Mutations in a minibinder against a Micromonospora cyclase/dehydrase

The starting design is a 90-residue minibinder that lays four strands and their adjoining loops against a largely strand-built face of a Micromonospora cyclase/dehydrase.

Target: MILVERSAHVMAPVEAVWEVVQRAEQLPAWLAGVRAAEVLSGEGFGRRQLVQAGRGSAHEAEVIAYQEPTLIGWRERAKGAGARAEARTEIYVQLTADEEEGGTIVRLIVVRWPAGPVKAALLRLGLRRVGADLEDSLARLTDLAAVG

Starting design: MKKKDIPDYIAKELIKKLGEAIEAGVDLSKIWIGLWDEENKEYVYAVAQPYEEDPDRAYLLVFMQGGSSSRYAWLELRRENGKWVLKGVR

In silico complex, binder last:
């Protein structure tokens, strides 16, 4: 299991940030690496969605954590089998009101489950890029929420 | 600051509910547990995480959310003698 986490302060109310981060169609506007996303079925917990990252084909994902207005997480369907399987990826967004400074503290978490030690080693080589992508995502979210 | 400060009584209840769900035939990858922590005034949400290399190992990713605070922890679990046992908190 490999986990990368970054957080940022966003000068908008929790409810305003929630309306951005919980909508699949908004993911391309702020989440680094997402080119397109759409809802397939459902809402809240168990919502299915397509997410297209970069040039690859779209991946189906399912919302596996949902507590409005503070927590959403989704799991991307792993592709392949055995030692050649792609790492299972989960993304979580946790929102907390900052009563002292106002606004919202946004925690963005990526969790990856590599199929074996070789895949795990390859993912560890990329951890700085994942961290930078999360920071970029939070910066874009900050700009997007500030306009609203 | 320790991001692993989960109360023992919460961890125990989560493991109990995990065991009940698995015994009822729920797929480990689909288990979600919600609790109210009256002592800390927090909502507790746990997402079960199968360990693909060993079916007797699992994680719970636990989110704890209060009014103006939030934290998370991992519970590392192992199945021993038919029961899930806490092996670590991360």
């Amino acid at each position: 299991m490999i986990l990368v986490e970054r957080s940022a302060h966003v000068m908008a109310p929790v409810e305003a940030v929630w309306e951005v981060v919980q909508r699949a169609e908004q993911l391309p506007a702020w989440l680094a690496g997402v080119r397109a996303a759409e809802v397939l079925s459902g809402e809240g917990f168990g919502r299915r969605q397509l997410v297209q990252a970069g040039r690859g084909s779209a991946h189906e994902a399912e919302v596996i954590a949902y507590q409005e207005p503070t927590l959403i997480g989704w799991r991307e369907r792993a592709k392949g089998a055995g030692a050649r399987a792609e790492a299972r990826t989960e993304i979580y967004v946790q929102l907390t009101a900052d009563e002292e400074e106002g606004g919202t503290i946004v925690r963005l978490i990526v969790v990856r489950w590599p199929a074996g030690p070789v895949k795990a080693a390859l993912l560890r080589l990329g951890l700085r890029r994942v961290g930078a992508d999360l920071e970029d995502s939070l910066a874009r979210l900050t700009d997007l929420a500030a306009v609203g | 600051m320790k991001k692993k400060d989960i109360p023992d009584y919460i961890a125990k209840e989560l493991i109990k509910k995990l065991g009940e769900a698995i015994e009822a035939g729920v797929d480990l990858s689909k288990i979600w547990i919600g609790l109210w922590d009256e002592e800390n005034k927090e909502y507790v949400y746990a997402v079960a995480q199968p360990y693909e290399e060993d079916p007797d190992r699992a994680y719970l990713l636990v989110f704890m959310q209060g009014g103006s605070s939030s934290r998370y922890a991992w519970l590392e679990l192992r199945r021993e003698n038919g029961k899930w046992v806490l092996k670590g908190v991360r």

In the middle, binder L61 and F63 cover target Y92, with F63 also reaching L71. The binder's fourth strand sets S70, Y72 and W74 along a surface running from target T96 to M1, while its second strand and the following loop meet target R75, R88, E90 and W113. All structures and effects on binding here are computed, not measured. Mutations are always in the binder, and each candidate is compared with the baseline, the best design so far.

1. S29Q+Q49L replaces a serine with a backbone hydrogen bond to target R75 and a glutamine that hydrogen-bonds to target E90, Y92 and W113. Swap these in and the binder is predicted to end up weaker. Q29 only grazes R75, and L49 keeps just its packing on W113. Lost hydrogen bonds may contribute, but neither mutation can be blamed individually.

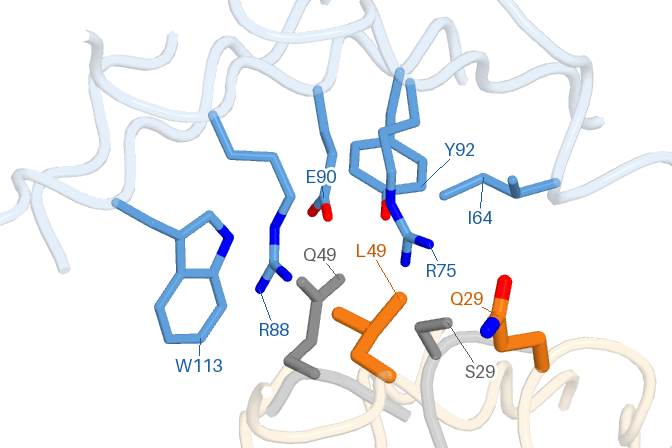
S29Q+Q49L, with old side chains in gray, new ones in orange, and target residues including R75, E90, Y92 and W113 in blue. Throughout, dashed lines are the polar contacts of just the one model drawn; only those that persist from model to model count as bonds in the text.

2. S70T adds a methyl group to a fourth-strand serine that lies against target Q94 and T96 and hydrogen-bonds to T96 and R107. The computed result is a large loss relative to the baseline. No reliable pose emerges, so I can only infer that the site is too tight for a branched side chain.

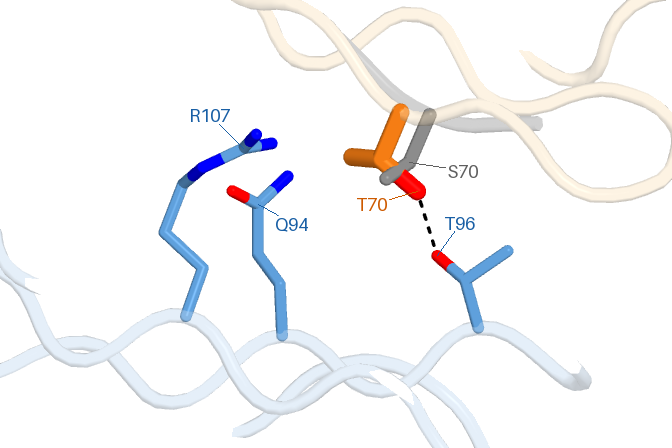
S70T beside target Q94, T96 and R107.

3. Y45L+S70T pairs that same substitution with a change to the second-strand tyrosine resting on target Q67 and L71. Modelling suggests much poorer binding. The binder again cannot be placed with confidence, and since S70T does this alone, we learn little about Y45L.

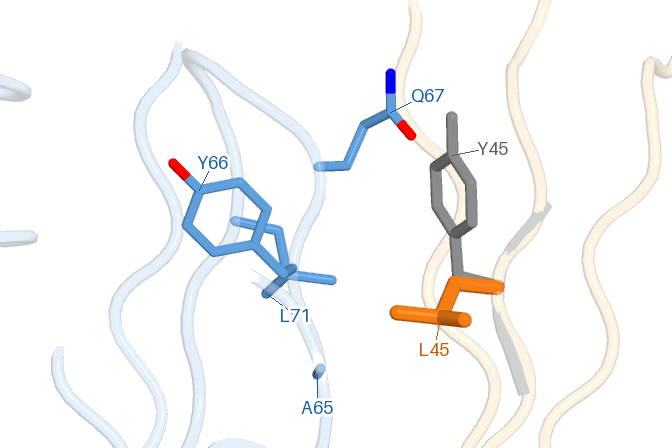
Y45L, laid onto the earlier design's pose, with target A65, Y66, Q67 and L71.

4. W32N+W74V removes two tryptophans, one on the first strand against target F45, the other on the fourth across target M1, L3, V111 and W113. With both mutations introduced, binding is expected to improve greatly, and this becomes the baseline. N32 still meets F45, V74 touches only M1, and binder S70 gains a backbone hydrogen bond to target R107. Less bulk may let the strands seat better, though either mutation could be responsible.

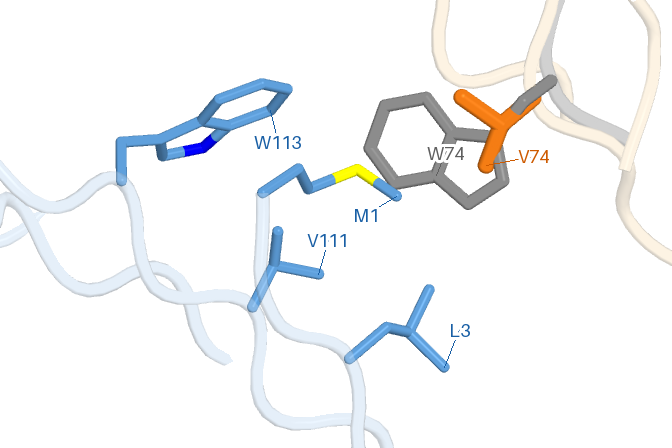
W74V with target M1, L3, V111 and W113.

5. S29Y puts an aromatic ring on the loop residue that has a backbone hydrogen bond to target R75. It appears inconsequential for predicted binding and is not kept. Y29 retains that bond, lies against target R75 and R88, and hydrogen-bonds to R88. The contacts do not explain the absence of a gain.

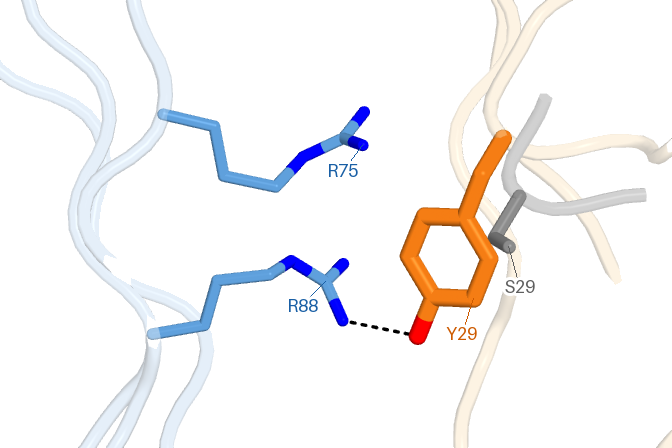
S29Y next to target R75 and R88.

6. E53D shortens a loop glutamate that just brushes target A115 and G116. Make this mutation and computed binding stays put, as does the baseline. D53 has no persistent contact, and there was probably little to lose.

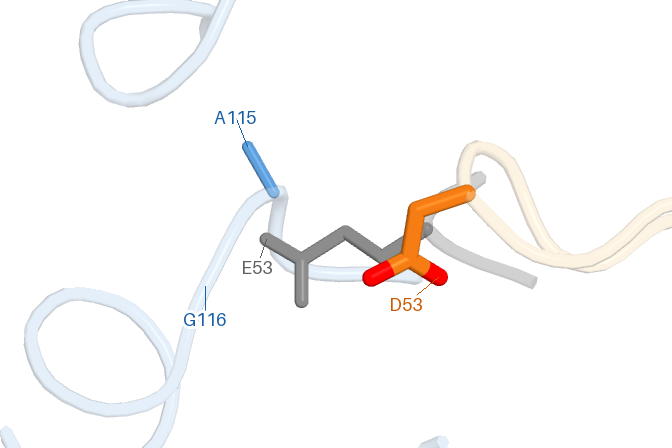
E53D near target A115 and G116.

7. N32H+Y72T changes the asparagine on target F45 and the fourth-strand tyrosine spanning target L3, E5, R107 and I109. The candidate ends up a far weaker binder in the prediction, without a dependable pose. Threonine probably cannot cover the surface that the ring did, but the histidine may also contribute.

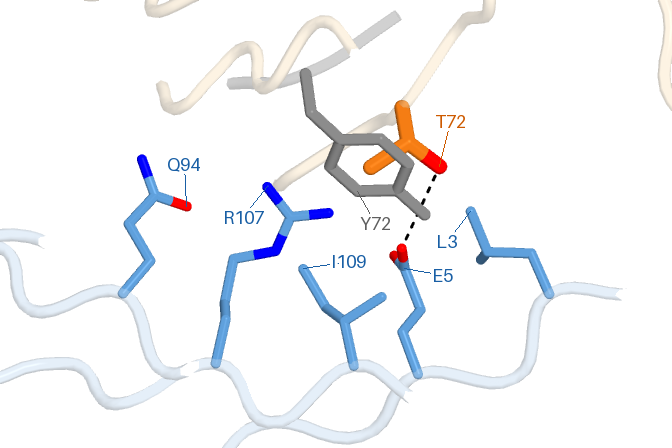
Y72T with target L3, E5, Q94, R107 and I109.

8. Q49F+E52Q alters the glutamine that hydrogen-bonds to target E90 and leans on W113, and neutralizes the glutamate paired with target R88. The modelled result is a loss relative to the baseline. F49 now contacts target M1, R88, E90 and V111, while Q52 touches target A115. Binder P50 moves its backbone hydrogen bond from R88 to W113, and binder N32 leaves target F45, suggesting a shift to a less favorable seat.

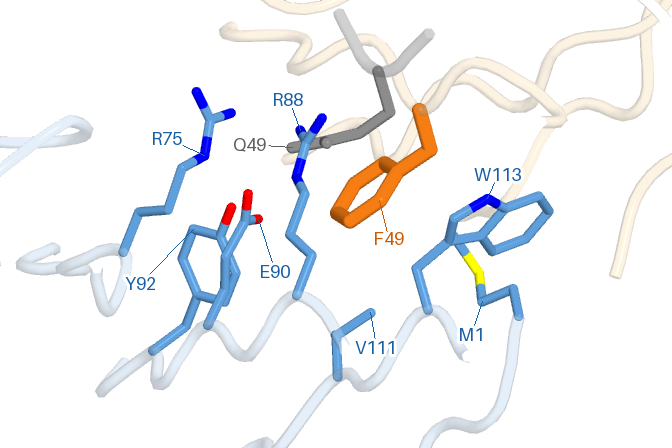
Q49F among target residues including M1, R88, E90, V111 and W113.

9. E52D+E53D shortens both loop glutamates, the first salt-bridged to target R88 and the second skimming target A115 and G116. The calculation suggests unchanged binding, so the baseline stands. D52 loses the bridge and barely reaches target P114 and A115, and D53 has no steady partner. Elsewhere, binder N32 hydrogen-bonds to the target I64 backbone and binder F63 reaches target I109. Either these compensate or the bridge is worth little.

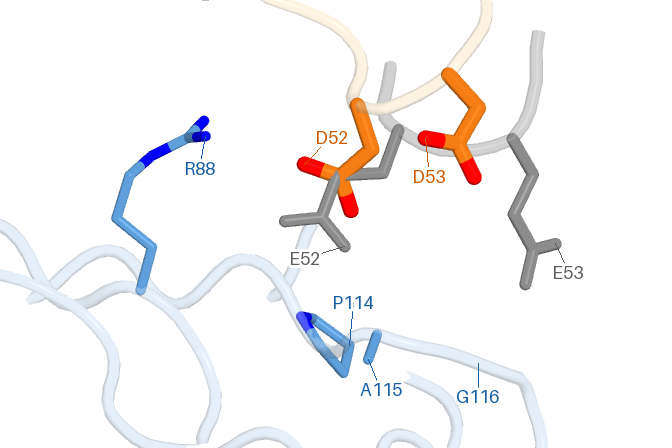
E52D+E53D with target R88, P114, A115 and G116.

10. E52W+E53V makes the same two residues, the partner of target R88 and its lightly engaged neighbor, hydrophobic. If these are introduced, binding is expected to stay about the same, and neither is kept. Neither new side chain holds a contact. Binder Q49 trades target E90 and W113 for a backbone hydrogen bond to R75, and binder P50 loses its bond to R88, while binder V47 and Y51 settle on target Y92 and W113 respectively. This edge seems able to rearrange at little cost.

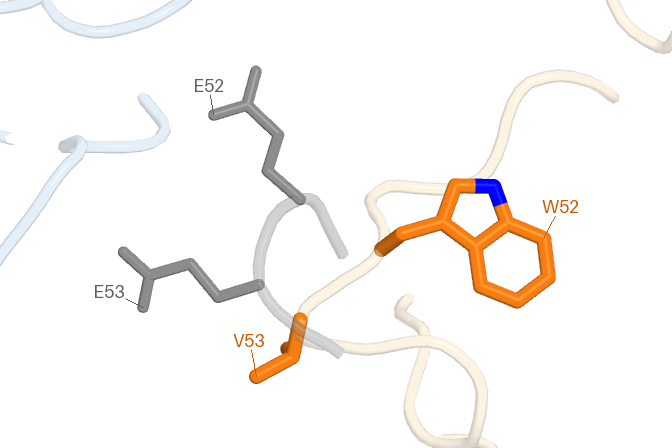
E52W+E53V, with the old binder laid onto the new pose and no target residue close enough to draw.

11. L61V+F63Q changes two third-strand residues, the leucine on target Y92 and the phenylalanine on target L71, Y92 and Q94. The pair appears severely detrimental to predicted binding, and no trustworthy pose remains. Shrinking one side chain and making the other polar plausibly dismantles the central hydrophobic patch, though their shares cannot be separated.

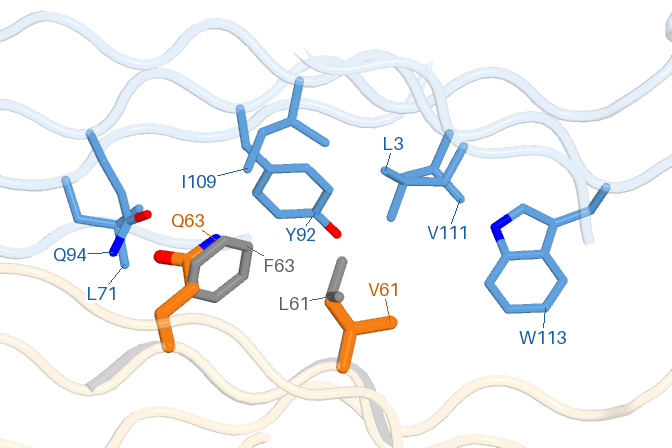
L61V+F63Q, laid onto the earlier design's pose, with target residues including L71, Y92, Q94 and I109.

12. Y51D+G67K puts charges at two loop positions, neither of which steadily touches the target in the baseline. Make these mutations and predicted binding goes up, so both are carried forward. K67 forms a salt bridge with target E99, while D51 has no lasting contact. Binder N32 also hydrogen-bonds to the target I64 backbone, and binder Q49 and E52 add packing on target E90 and P114 respectively. The new charge pair is a tempting explanation, but G67K is not tested alone.

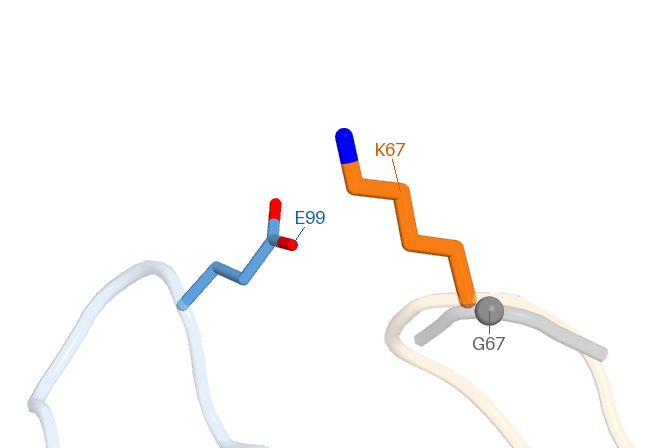
G67K beside target E99.

13. Q49L, now by itself, replaces a glutamine that hydrogen-bonds to target R75 and E90 and lies against E90 and W113. Swap it in and the modelled binder ends up stronger, giving a new baseline. L49 rests on W113, joined by binder D51, while binder L61 leaves that ring and binder E52 leaves target P114 and A115. Leucine may suit the indole without the cost of burying an amide. The loss in candidate 1 therefore probably reflects S29Q or the different background, which still had binder W74 on W113.

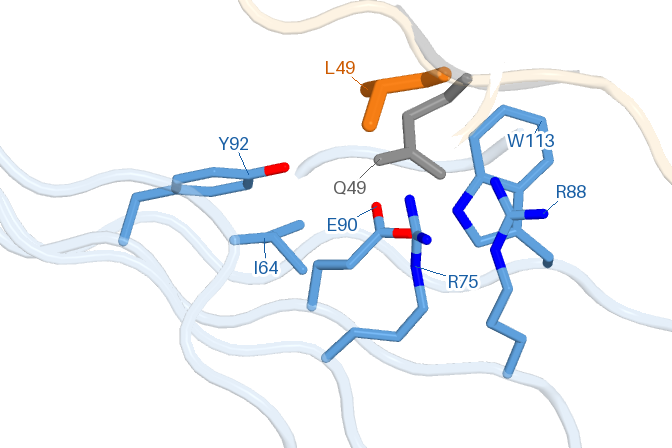
Q49L with target I64, R75, R88, E90, Y92 and W113.

14. S29N+E53M changes a serine that now only grazes target R75 and a glutamate that now touches target A115 and hydrogen-bonds to the G116 backbone. The computed result is parity with the baseline, which is retained. N29 remains marginal, and M53 keeps the A115 contact without the hydrogen bond, suggesting that this bond matters little.

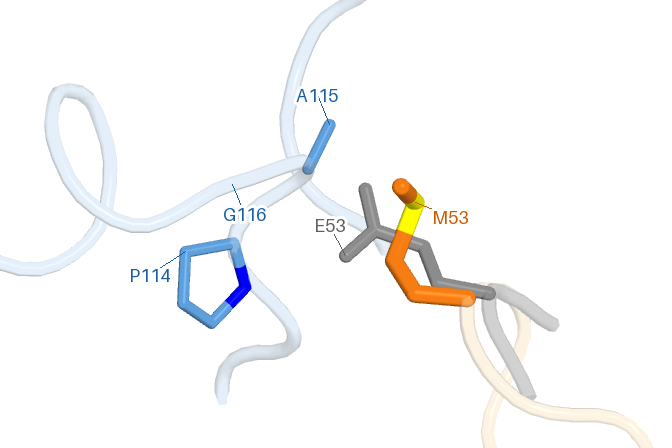
E53M near target P114, A115 and G116.

15. E52D shortens the acid that pairs with target R88. Modelling suggests unchanged binding, and the mutation is not adopted. D52 still makes the salt bridge, although candidates 9 and 10 indicate that the bridge is dispensable anyway.

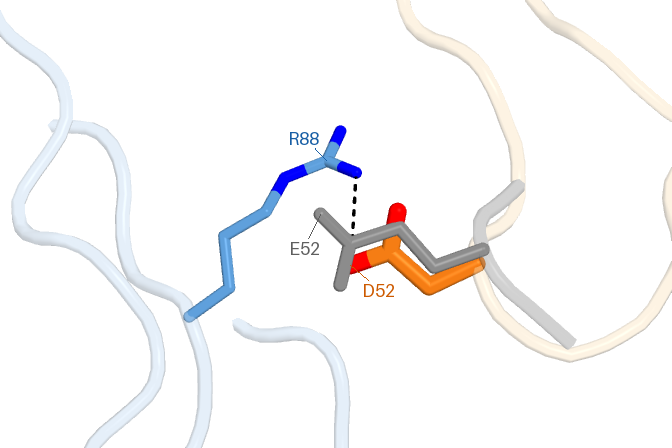
E52D beside target R88.

16. P50Q+F63V replaces the proline with a backbone hydrogen bond to target R88 and the phenylalanine covering target L71, Y92, Q94 and I109. Make both and predicted binding goes down sharply, leaving no convincing pose. As in candidate 11, loss of the central ring is a likely cause, but removing proline could also loosen the end of the second strand.

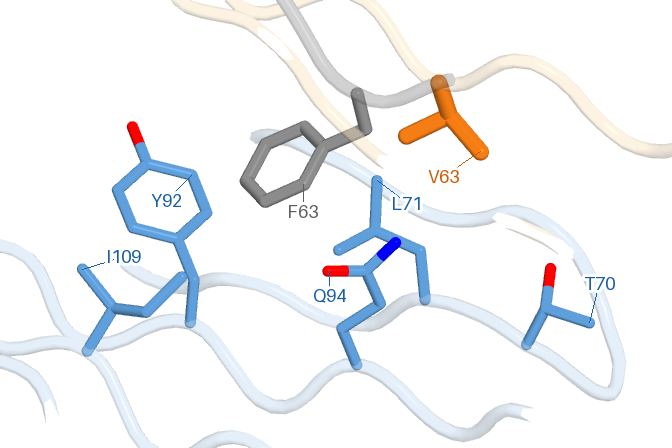
F63V with target T70, L71, Y92, Q94 and I109.

The best design in the series is candidate 13, which carries W32N+Q49L+Y51D+G67K+W74V. It is predicted to bind far better than the start, with a confidently modelled interface.

Final design: MKKKDIPDYIAKELIKKLGEAIEAGVDLSKINIGLWDEENKEYVYAVALPDEEDPDRAYLLVFMQGKSSSRYAVLELRRENGKWVLKGVR

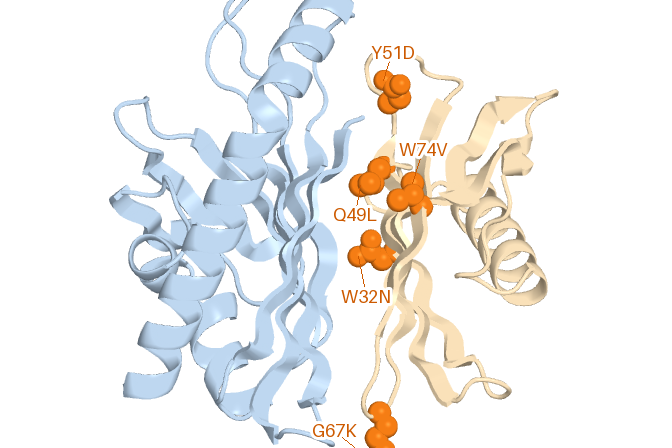
The whole final complex, with the target in pale blue, the binder in pale orange, and side chains that differ from the start as orange spheres.

Against this target, the predictions favor an interface carried by the binder's strands. Position 70 wants a small serine bonding to target T96 and R107, and even threonine is very costly. The models also favor keeping hydrophobic L61 and aromatic F63 over target Y92, and aromatic Y72 across target L3, E5, R107 and I109, although that evidence comes from paired mutations. Binder Y45 on target A65 to Q67 and binder Q65 on target Q94 to T96 add packing and hydrogen bonds whose individual worth is untested.

Around this core, the predictions prefer the smaller N32 and V74 to a pair of tryptophans and, in that setting, leucine at 49 against target W113. D51 with K67 is favored too, though the lysine's bridge to target E99 is not among the final contacts. Binder loop positions 29, 52 and 53 accept varied side chains without predicted gain. The changes to avoid are branching at 70, combinations that strip the rings from 63 or 72, and, on this evidence, phenylalanine at 49 together with glutamine at 52.